# Sequence changes in a minibinder directed at Immunity protein 42

The target was Immunity protein 42, represented by a sequence that may cover a single domain. Its binding site consisted of strands and adjoining loops.

Target sequence: MIFGQPFEFAVFYETLEKTDDNYWKYGIFSFFIDDEIYPSKGSNYTLPIAINYLKDSQQEINSCKSVGLSLSENESELITQLAHSHGILLDSDPDDLELPDSEALGVFLSPTEISDVGFYLFYYPKDNDEECLIYSSDYGSTAKKTTLKKGTVSNVLQKLPCQEAI

Starting minibinder: NEVKELIKTLEENETHFLKLAFKAAKRNKDSPSERYPFKQAIINFFSRHGVDDTEYIESLLDQ

The predicted pose of the binder on its target:
Amino acid sequence: MIFGQPFEFAVFYETLEKTDDNYWKYGIFSFFIDDEIYPSKGSNYTLPIAINYLKDSQQEINSCKSVGLSLSENESELITQLAHSHGILLDSDPDDLELPDSEALGVFLSPTEISDVGFYLFYYPKDNDEECLIYSSDYGSTAKKTTLKKGTVSNVLQKLPCQEAI
Amino acid sequence: NEVKELIKTLEENETHFLKLAFKAAKRNKDSPSERYPFKQAIINFFSRHGVDDTEYIESLLDQ
């Protein structure tokens, strides 16, 4: 099941296993960003948890403000600021680093099982016409940025199915 | 064959999906547990379009 445009932004899942009552579904879950697939290694994910996390993120995307982050900075600095604002420590951080309570910047889109394998995906609005994805495949050590037409992410997420339809 | 004929009819996003899923399955050729989900997703994609030539699909993955 593909939601969106893989050459730009899409969410993909494939149900491979189900419980007897069809409530829990397991299988592959991936993002397509800028004609690449993330995560790039196959695993058997808990699909309702991942999909519902993304559906619930739509409210945060719709209210997210374009303040507190300078998009002119390099991707490594962007991912670090985004992660820290969400209380996420990176491997490159000092062992004694303490993060202050602050307003989150952007929206963290990686469901727990996806972030556990090192894929960090952040949404950040740029202006009225554009929005950005800032993402890492290596626990925030390196990052990429892509620019999308405003509303692209929300349009994909709003199409994701309810739990029964997975 | 049916696989080749179906590929000619796919929409752009479906073509990109197959490209990326095949690429991921090939990248994981030495790790069956990391390869299998992508292989099965490709097989299921063709099956949903009425194409069940699993042997040919697997031969493409092994190239």

The target's strands presented a hydrophobic patch (Ile2, Phe12, Leu16, Ile28, Phe32 and Ile37), accompanied by acidic Glu14, Asp35 and Glu36 and by loops spanning Gly4 to Phe7 and Pro39 to Ser43. The binder met this surface with helices 2 and 3.

All structures were predicted, and all binding outcomes were computed from their interfaces rather than measured. Each mutant was built on and compared with the best design so far, termed the parent, and only improvements were carried forward.

## 1. Arg48Gln

Arg48Gln was predicted to destabilize binding. In the parent, Arg48 on helix 3 formed a salt bridge with target Glu14, whereas the mutant could not be placed reliably. Glutamine is shorter and uncharged, suggesting that the ion pair helped anchor the helix.

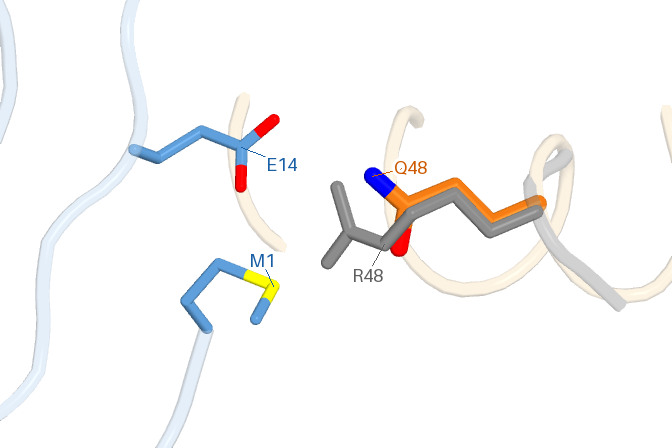
Arg48Gln near target Met1 and Glu14, with the old side chain gray, the new one orange and target residues blue. Dashes in these pictures mark polar contacts in a single prediction; some don't hold up in repeat predictions, and the text doesn't count them.

## 2. His16Tyr/Ala41Trp/Asn44Gly

His16Tyr/Ala41Trp/Asn44Gly was computed to be strongly unfavorable, and no dependable binding mode emerged. His16 had hydrogen-bonded to target Asp35, Asn44 to target Glu14, and Ala41 had rested against target Phe12 and Glu14. Lost hydrogen bonds, crowding by tryptophan and helix destabilization by glycine were all plausible causes.

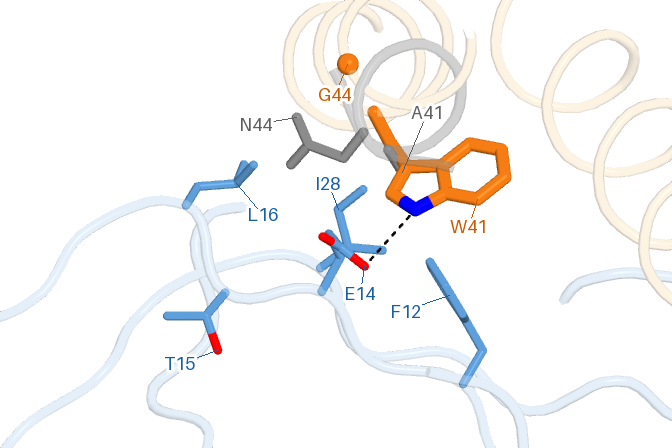
Ala41Trp and Asn44Gly with target Phe12, Glu14, Thr15, Leu16 and Ile28.

## 3. Tyr36Glu

With Tyr36Glu in place, predicted engagement of the target improved, and this mutant became the parent. Neither residue at this helix 3 position touched the target consistently. Binder Asn28 gained packing against target Lys41, but direct contacts at position 36 did not explain the benefit.

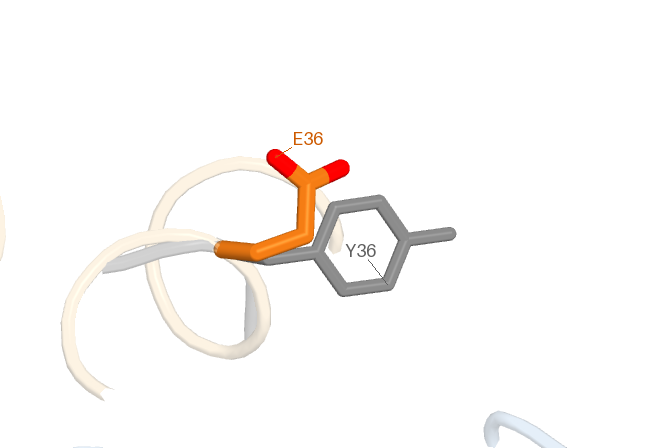
Tyr36Glu, with no target residue close enough to be drawn.

## 4. Asn13Ile/Phe17Leu/Phe38Thr

Modelling indicated that Asn13Ile/Phe17Leu/Phe38Thr greatly weakened the interface, leaving the binder's position uncertain. Asn13 had contacted target Pro6, Phe17 had covered target Ile2, Phe12 and Phe32, and Phe38 had spanned target Ile28, Ile37 and Ser40 to Gly42. Threonine probably could not fill that broad space, although its effect was not isolated.

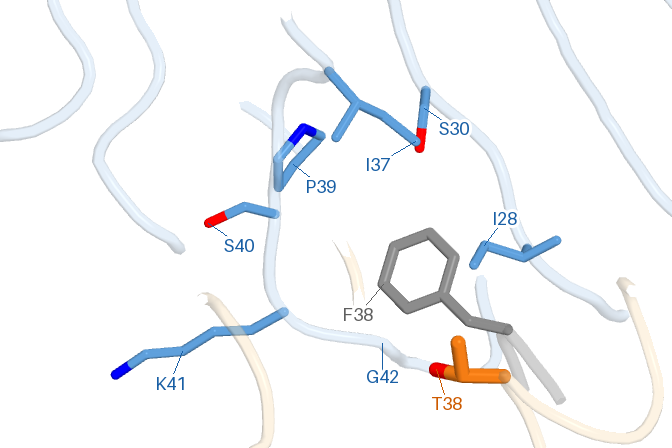
Phe38Thr, superimposed on the parent's pose, with target Ile28, Ser30, Ile37 and Pro39 to Gly42.

## 5. Asn13Val

According to the prediction, Asn13Val bound far worse than the parent. Valine, on helix 2, retained the contact with target Pro6 and added target Ile2, so lost packing did not explain the result. The position may have preferred a polar side chain.

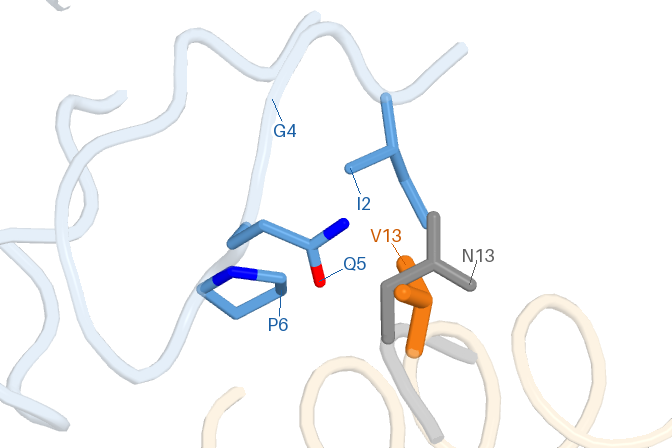
Asn13Val with target Ile2, Gly4, Gln5 and Pro6.

## 6. Asp52Asn

Asp52Asn was predicted to be roughly neutral for binding and was not retained. This binder loop position lacked persistent target contacts before and after, consistent with its charge mattering little.

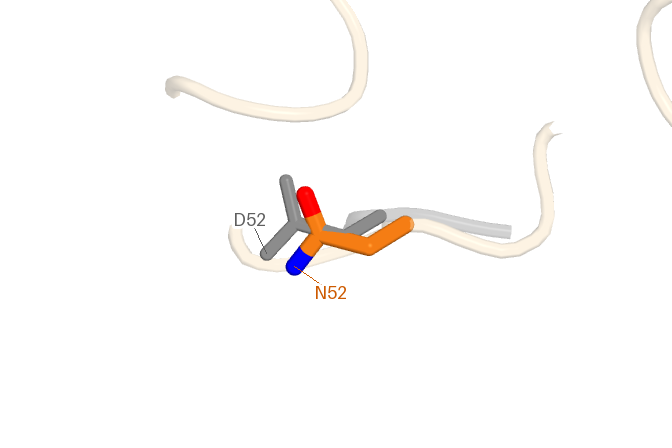
Asp52Asn, with no target residue within drawing range.

## 7. Phe17Leu/Leu20Gly/Ala21Leu

Phe17Leu/Leu20Gly/Ala21Leu was computed to be strongly favorable and became the parent. On helix 2, Leu17 preserved the contacts with target Ile2, Phe12 and Phe32, while Leu21 reached target Phe12, which alanine had not. Leu20 had lain against target Phe32, Asp35 and Glu36, whereas glycine only grazed Phe32 and Ile37.

Binder His16 gained packing against target Asp35, although binder Lys19 lost its salt bridge there, and binder Asn28 and Phe38 lost contact with target Lys41 and Ile37, respectively. Redistributing bulk may have seated the helix better, but no single change could be credited.

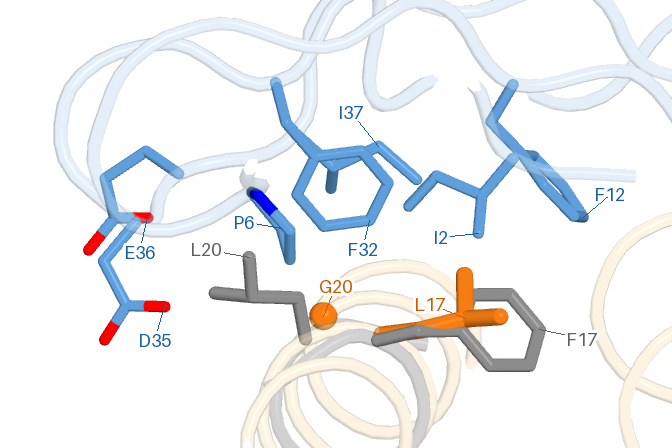
Phe17Leu and Leu20Gly with target Ile2, Pro6, Phe12, Phe32 and Asp35 to Ile37.

## 8. Lys23Thr/Ala41Arg

With Lys23Thr/Ala41Arg, predicted engagement was far poorer, and no reliable complex was obtained. Threonine could not reproduce the salt bridge from Lys23 to target Glu36. Ala41 had touched target Glu14, and arginine, despite its complementary charge, may have been too large.

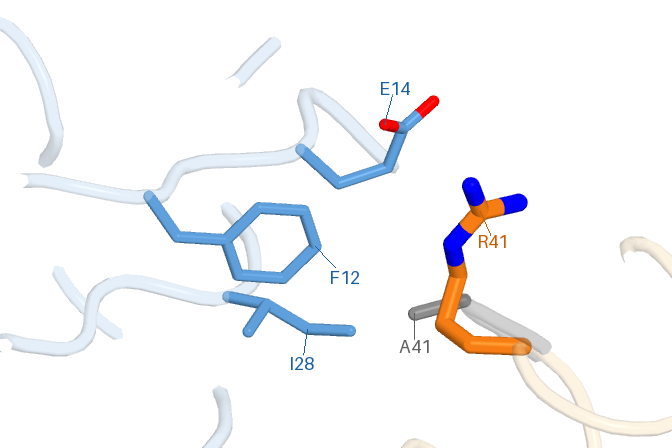
Ala41Arg with target Phe12, Glu14 and Ile28.

## 9. Ser33Thr/Phe38Ser/Arg48Lys

Ser33Thr/Phe38Ser/Arg48Lys greatly weakened the modelled interface, and its geometry became uncertain. Ser33 had only brushed target Gly42, whereas Phe38 had contacted target Ile28 and Ser40 to Gly42, and Arg48 had paired with target Glu14. Because lysine conserved the charge, loss of the aromatic ring was a plausible, unproven explanation.

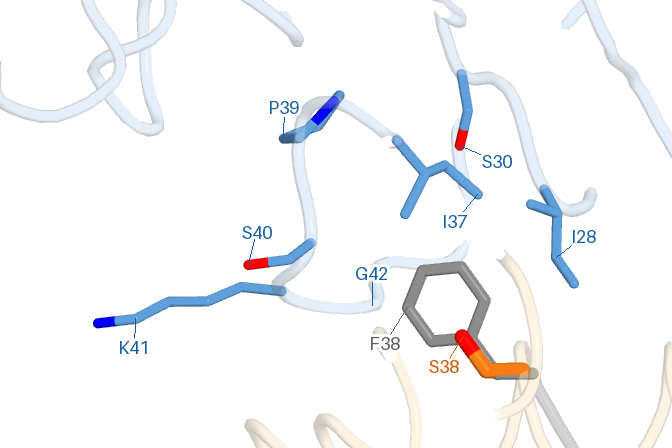
Phe38Ser with target Ile28, Ser30, Ile37 and Pro39 to Gly42.

## 10. Ser33Gln/Glu34Leu/Arg48Glu

Ser33Gln/Glu34Leu/Arg48Glu was predicted to bind far worse than the parent. Gln33 made no lasting contact, and Leu34 kept the backbone hydrogen bond to target Gly42 but lost packing against target Lys41. Glu48 placed a negative charge beside target Glu14, probably replacing attraction with repulsion.

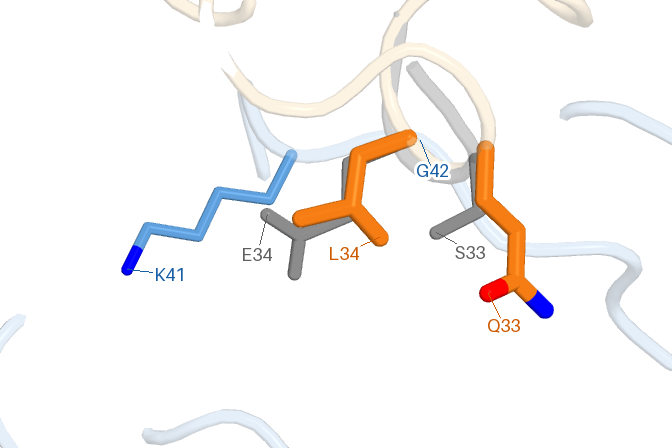
Glu34Leu and Ser33Gln with target Lys41 and Gly42.

## 11. Asn13Met

Asn13Met was predicted to destabilize binding severely. In this parent, Asn13 hydrogen-bonded to target Gln5 and touched Pro6. Methionine lay against both but lost the hydrogen bond. As with valine, nonpolar contact seemed a poor substitute for a small polar group.

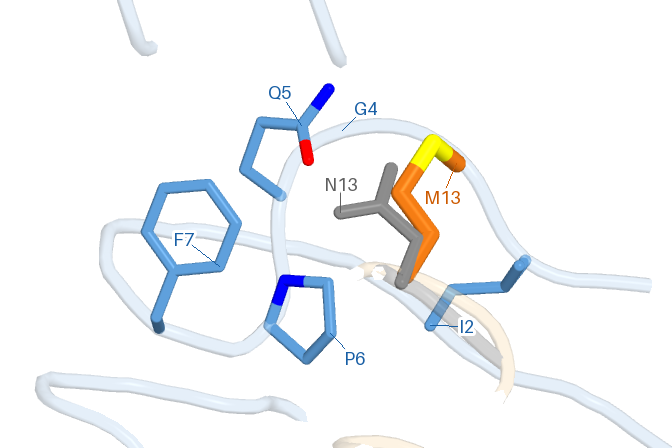
Asn13Met with target Ile2 and Gly4 to Phe7.

## 12. Ala41Glu

Ala41Glu was computed to be highly unfavorable, yielding no well-defined binding mode. Alanine had sat directly against target Glu14, so glutamate probably introduced both crowding and charge repulsion.

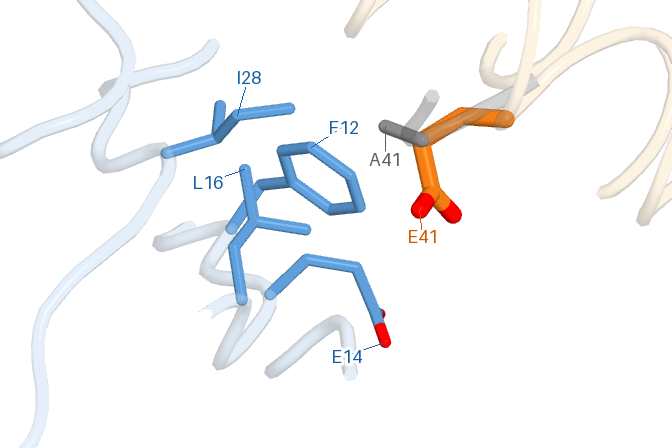
Ala41Glu with target Phe12, Glu14, Leu16 and Ile28.

## 13. Thr15Asp/Leu17Phe

With Thr15Asp/Leu17Phe, the modelled binder engaged the target far less well. Position 15 had no regular target contact in either form, and Phe17 met target Ile2, Phe12 and Phe32 as leucine had. However, the binder shifted: Asn13 lost target Gln5 and Pro6, and His16 also lost Pro6. The ring may have suited the remodelled helix poorly, although aspartate, a weak helix former, could have contributed.

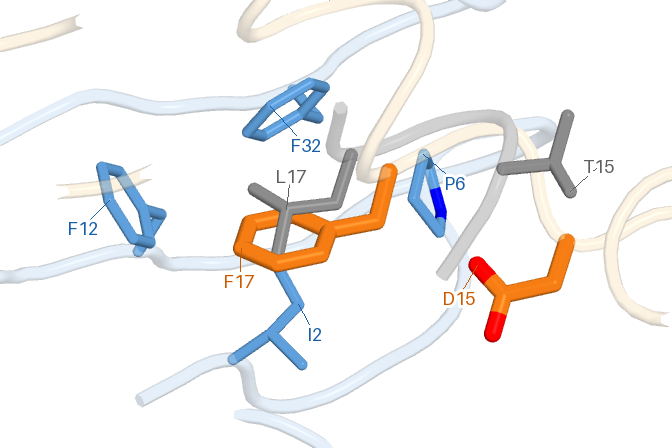
Leu17Phe and Thr15Asp with target Ile2, Pro6, Phe12 and Phe32.

## 14. Ala24Glu/Glu34Thr

Modelling indicated that Ala24Glu/Glu34Thr weakened the interface. Ala24 had lightly touched target Ile37 and Ser40; glutamate packed against Ile37 but approached target Glu36, presumably with repulsion. Thr34 lost the backbone hydrogen bond to target Gly42 and most contact with Lys41. Hydrogen bonds from binder Asn13 and Asn28 to the target also disappeared.

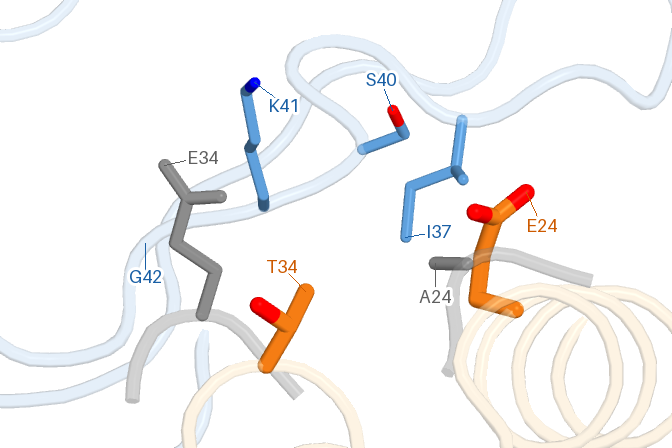
Ala24Glu and Glu34Thr with target Ile37, Ser40, Lys41 and Gly42.

## 15. Leu17Met/Gly20Phe/Pro37Tyr

According to the prediction, Leu17Met/Gly20Phe/Pro37Tyr bound far worse than the parent. Met17 lost target Phe32, which Phe20 now contacted along with Asp35. Tyr37 kept proline's target partners, Ile28, Gly42 and Ser43, and added target Asn44. Binder Asn13 lost its contacts and His16 its packing against target Asp35, suggesting that added bulk disturbed helix 2.

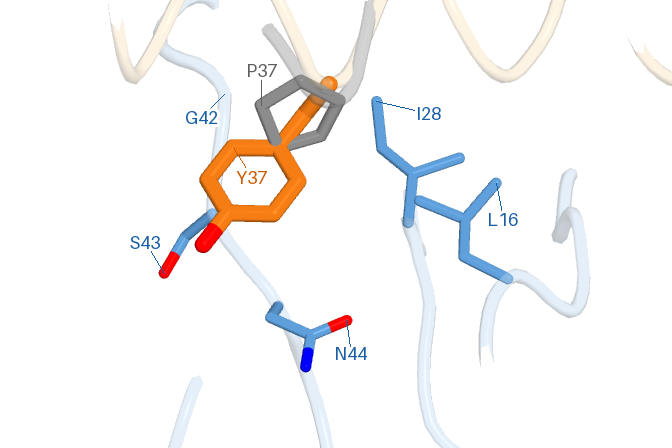
Pro37Tyr with target Leu16, Ile28, Gly42, Ser43 and Asn44.

## 16. Asn13Thr/Asn44Ile

Asn13Thr/Asn44Ile was predicted to stabilize binding and became the parent. Thr13 retained the hydrogen bond to target Gln5 and packed against it instead of Pro6. Ile44 exchanged a hydrogen bond with target Glu14 for packing. Binder Phe38 traded target Ile28 for Ile37, and Ala41 traded target Glu14 for Phe12. Threonine resembles valine but carries a hydroxyl, consistent with a polar preference at position 13, although either change could have supplied the gain.

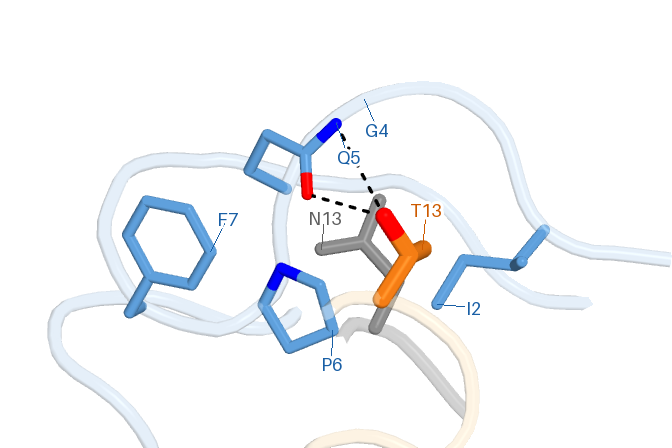
Asn13Thr with target Ile2 and Gly4 to Phe7.

## 17. Glu12Met/Ala41Val

Glu12Met/Ala41Val had essentially no computed effect and was not retained. Met12 contacted target Phe7, as glutamate had. Val41 extended alanine's contact with target Phe12 to Glu14, Leu16 and Ile28. Modest nonpolar enlargement thus appeared tolerated, but the extra contacts brought no net benefit.

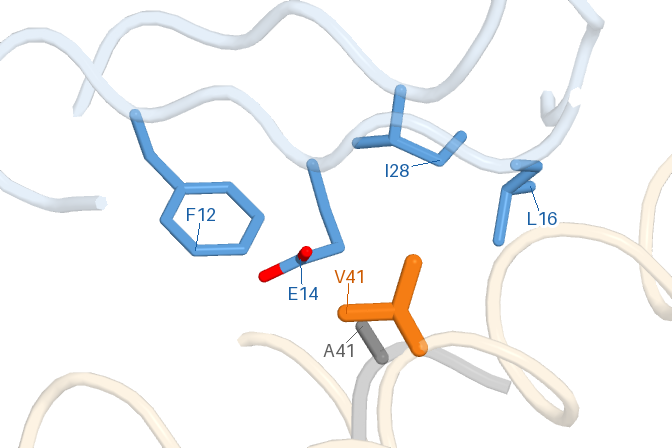
Ala41Val with target Phe12, Glu14, Leu16 and Ile28.

## 18. Lys23Gln/Phe38Tyr/Gln40Leu

With Lys23Gln/Phe38Tyr/Gln40Leu, predicted engagement fell far below the parent's. Gln23 lost the salt bridge to target Glu36 and only skimmed Asp35. Tyr38 lost packing against target Ser40 but hydrogen-bonded to the backbone of Pro39 and Lys41, while Leu40 made fuller contact with target Leu16. The lost charge or the cost of burying a hydroxyl may have outweighed these additions.

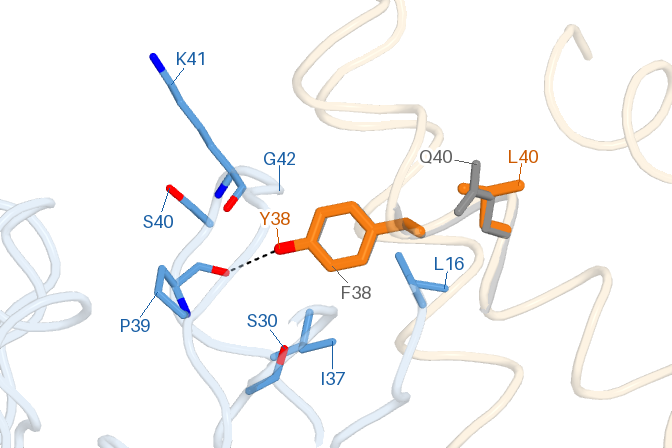
Phe38Tyr and Gln40Leu with target Leu16, Ser30, Ile37 and Pro39 to Gly42.

## Final design and target preferences

Mutant 16 was the best design, with predicted binding far better than at the start and a confidently modelled interface. It combined Tyr36Glu, Phe17Leu/Leu20Gly/Ala21Leu and Asn13Thr/Asn44Ile.

Final sequence: NEVKELIKTLEETETHLLKGLFKAAKRNKDSPSEREPFKQAIIIFFSRHGVDDTEYIESLLDQ

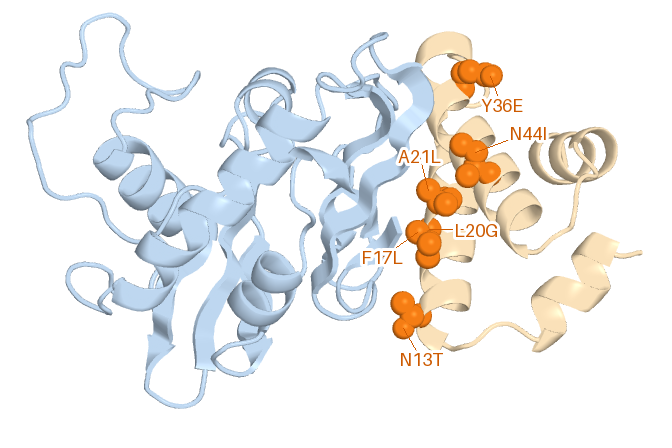
The final complex, with the target pale blue, the binder pale orange and side chains differing from the start as orange spheres.

The predictions favored a closely fitted hydrophobic center: binder Leu17 and Leu21 against target Phe12 and its neighbors, combined with Gly20, and binder Pro37 and Phe38 against the target loop around Gly42. Position 41 suited a small nonpolar residue. Position 13 suited a small polar one able to hydrogen-bond to target Gln5, with Thr13 and Ile44 the best pairing tested. Glutamate was preferred to tyrosine at binder position 36 for unclear reasons.

Around this center, the favored designs paired binder Arg48 with target Glu14, and binder Lys23 and Arg27 with target Glu36. They kept hydrogen bonds from binder His16, Asn28 and the Glu34 backbone to target Asp35, Ser40 and Gly42, respectively. Single changes argued against neutralizing Arg48, placing an acid at 41 or making 13 hydrophobic. Combined changes suggested, less directly, avoiding acids at 24 and 48, bulk at 20 and 41, small residues at 38 and loss of the charge at 23.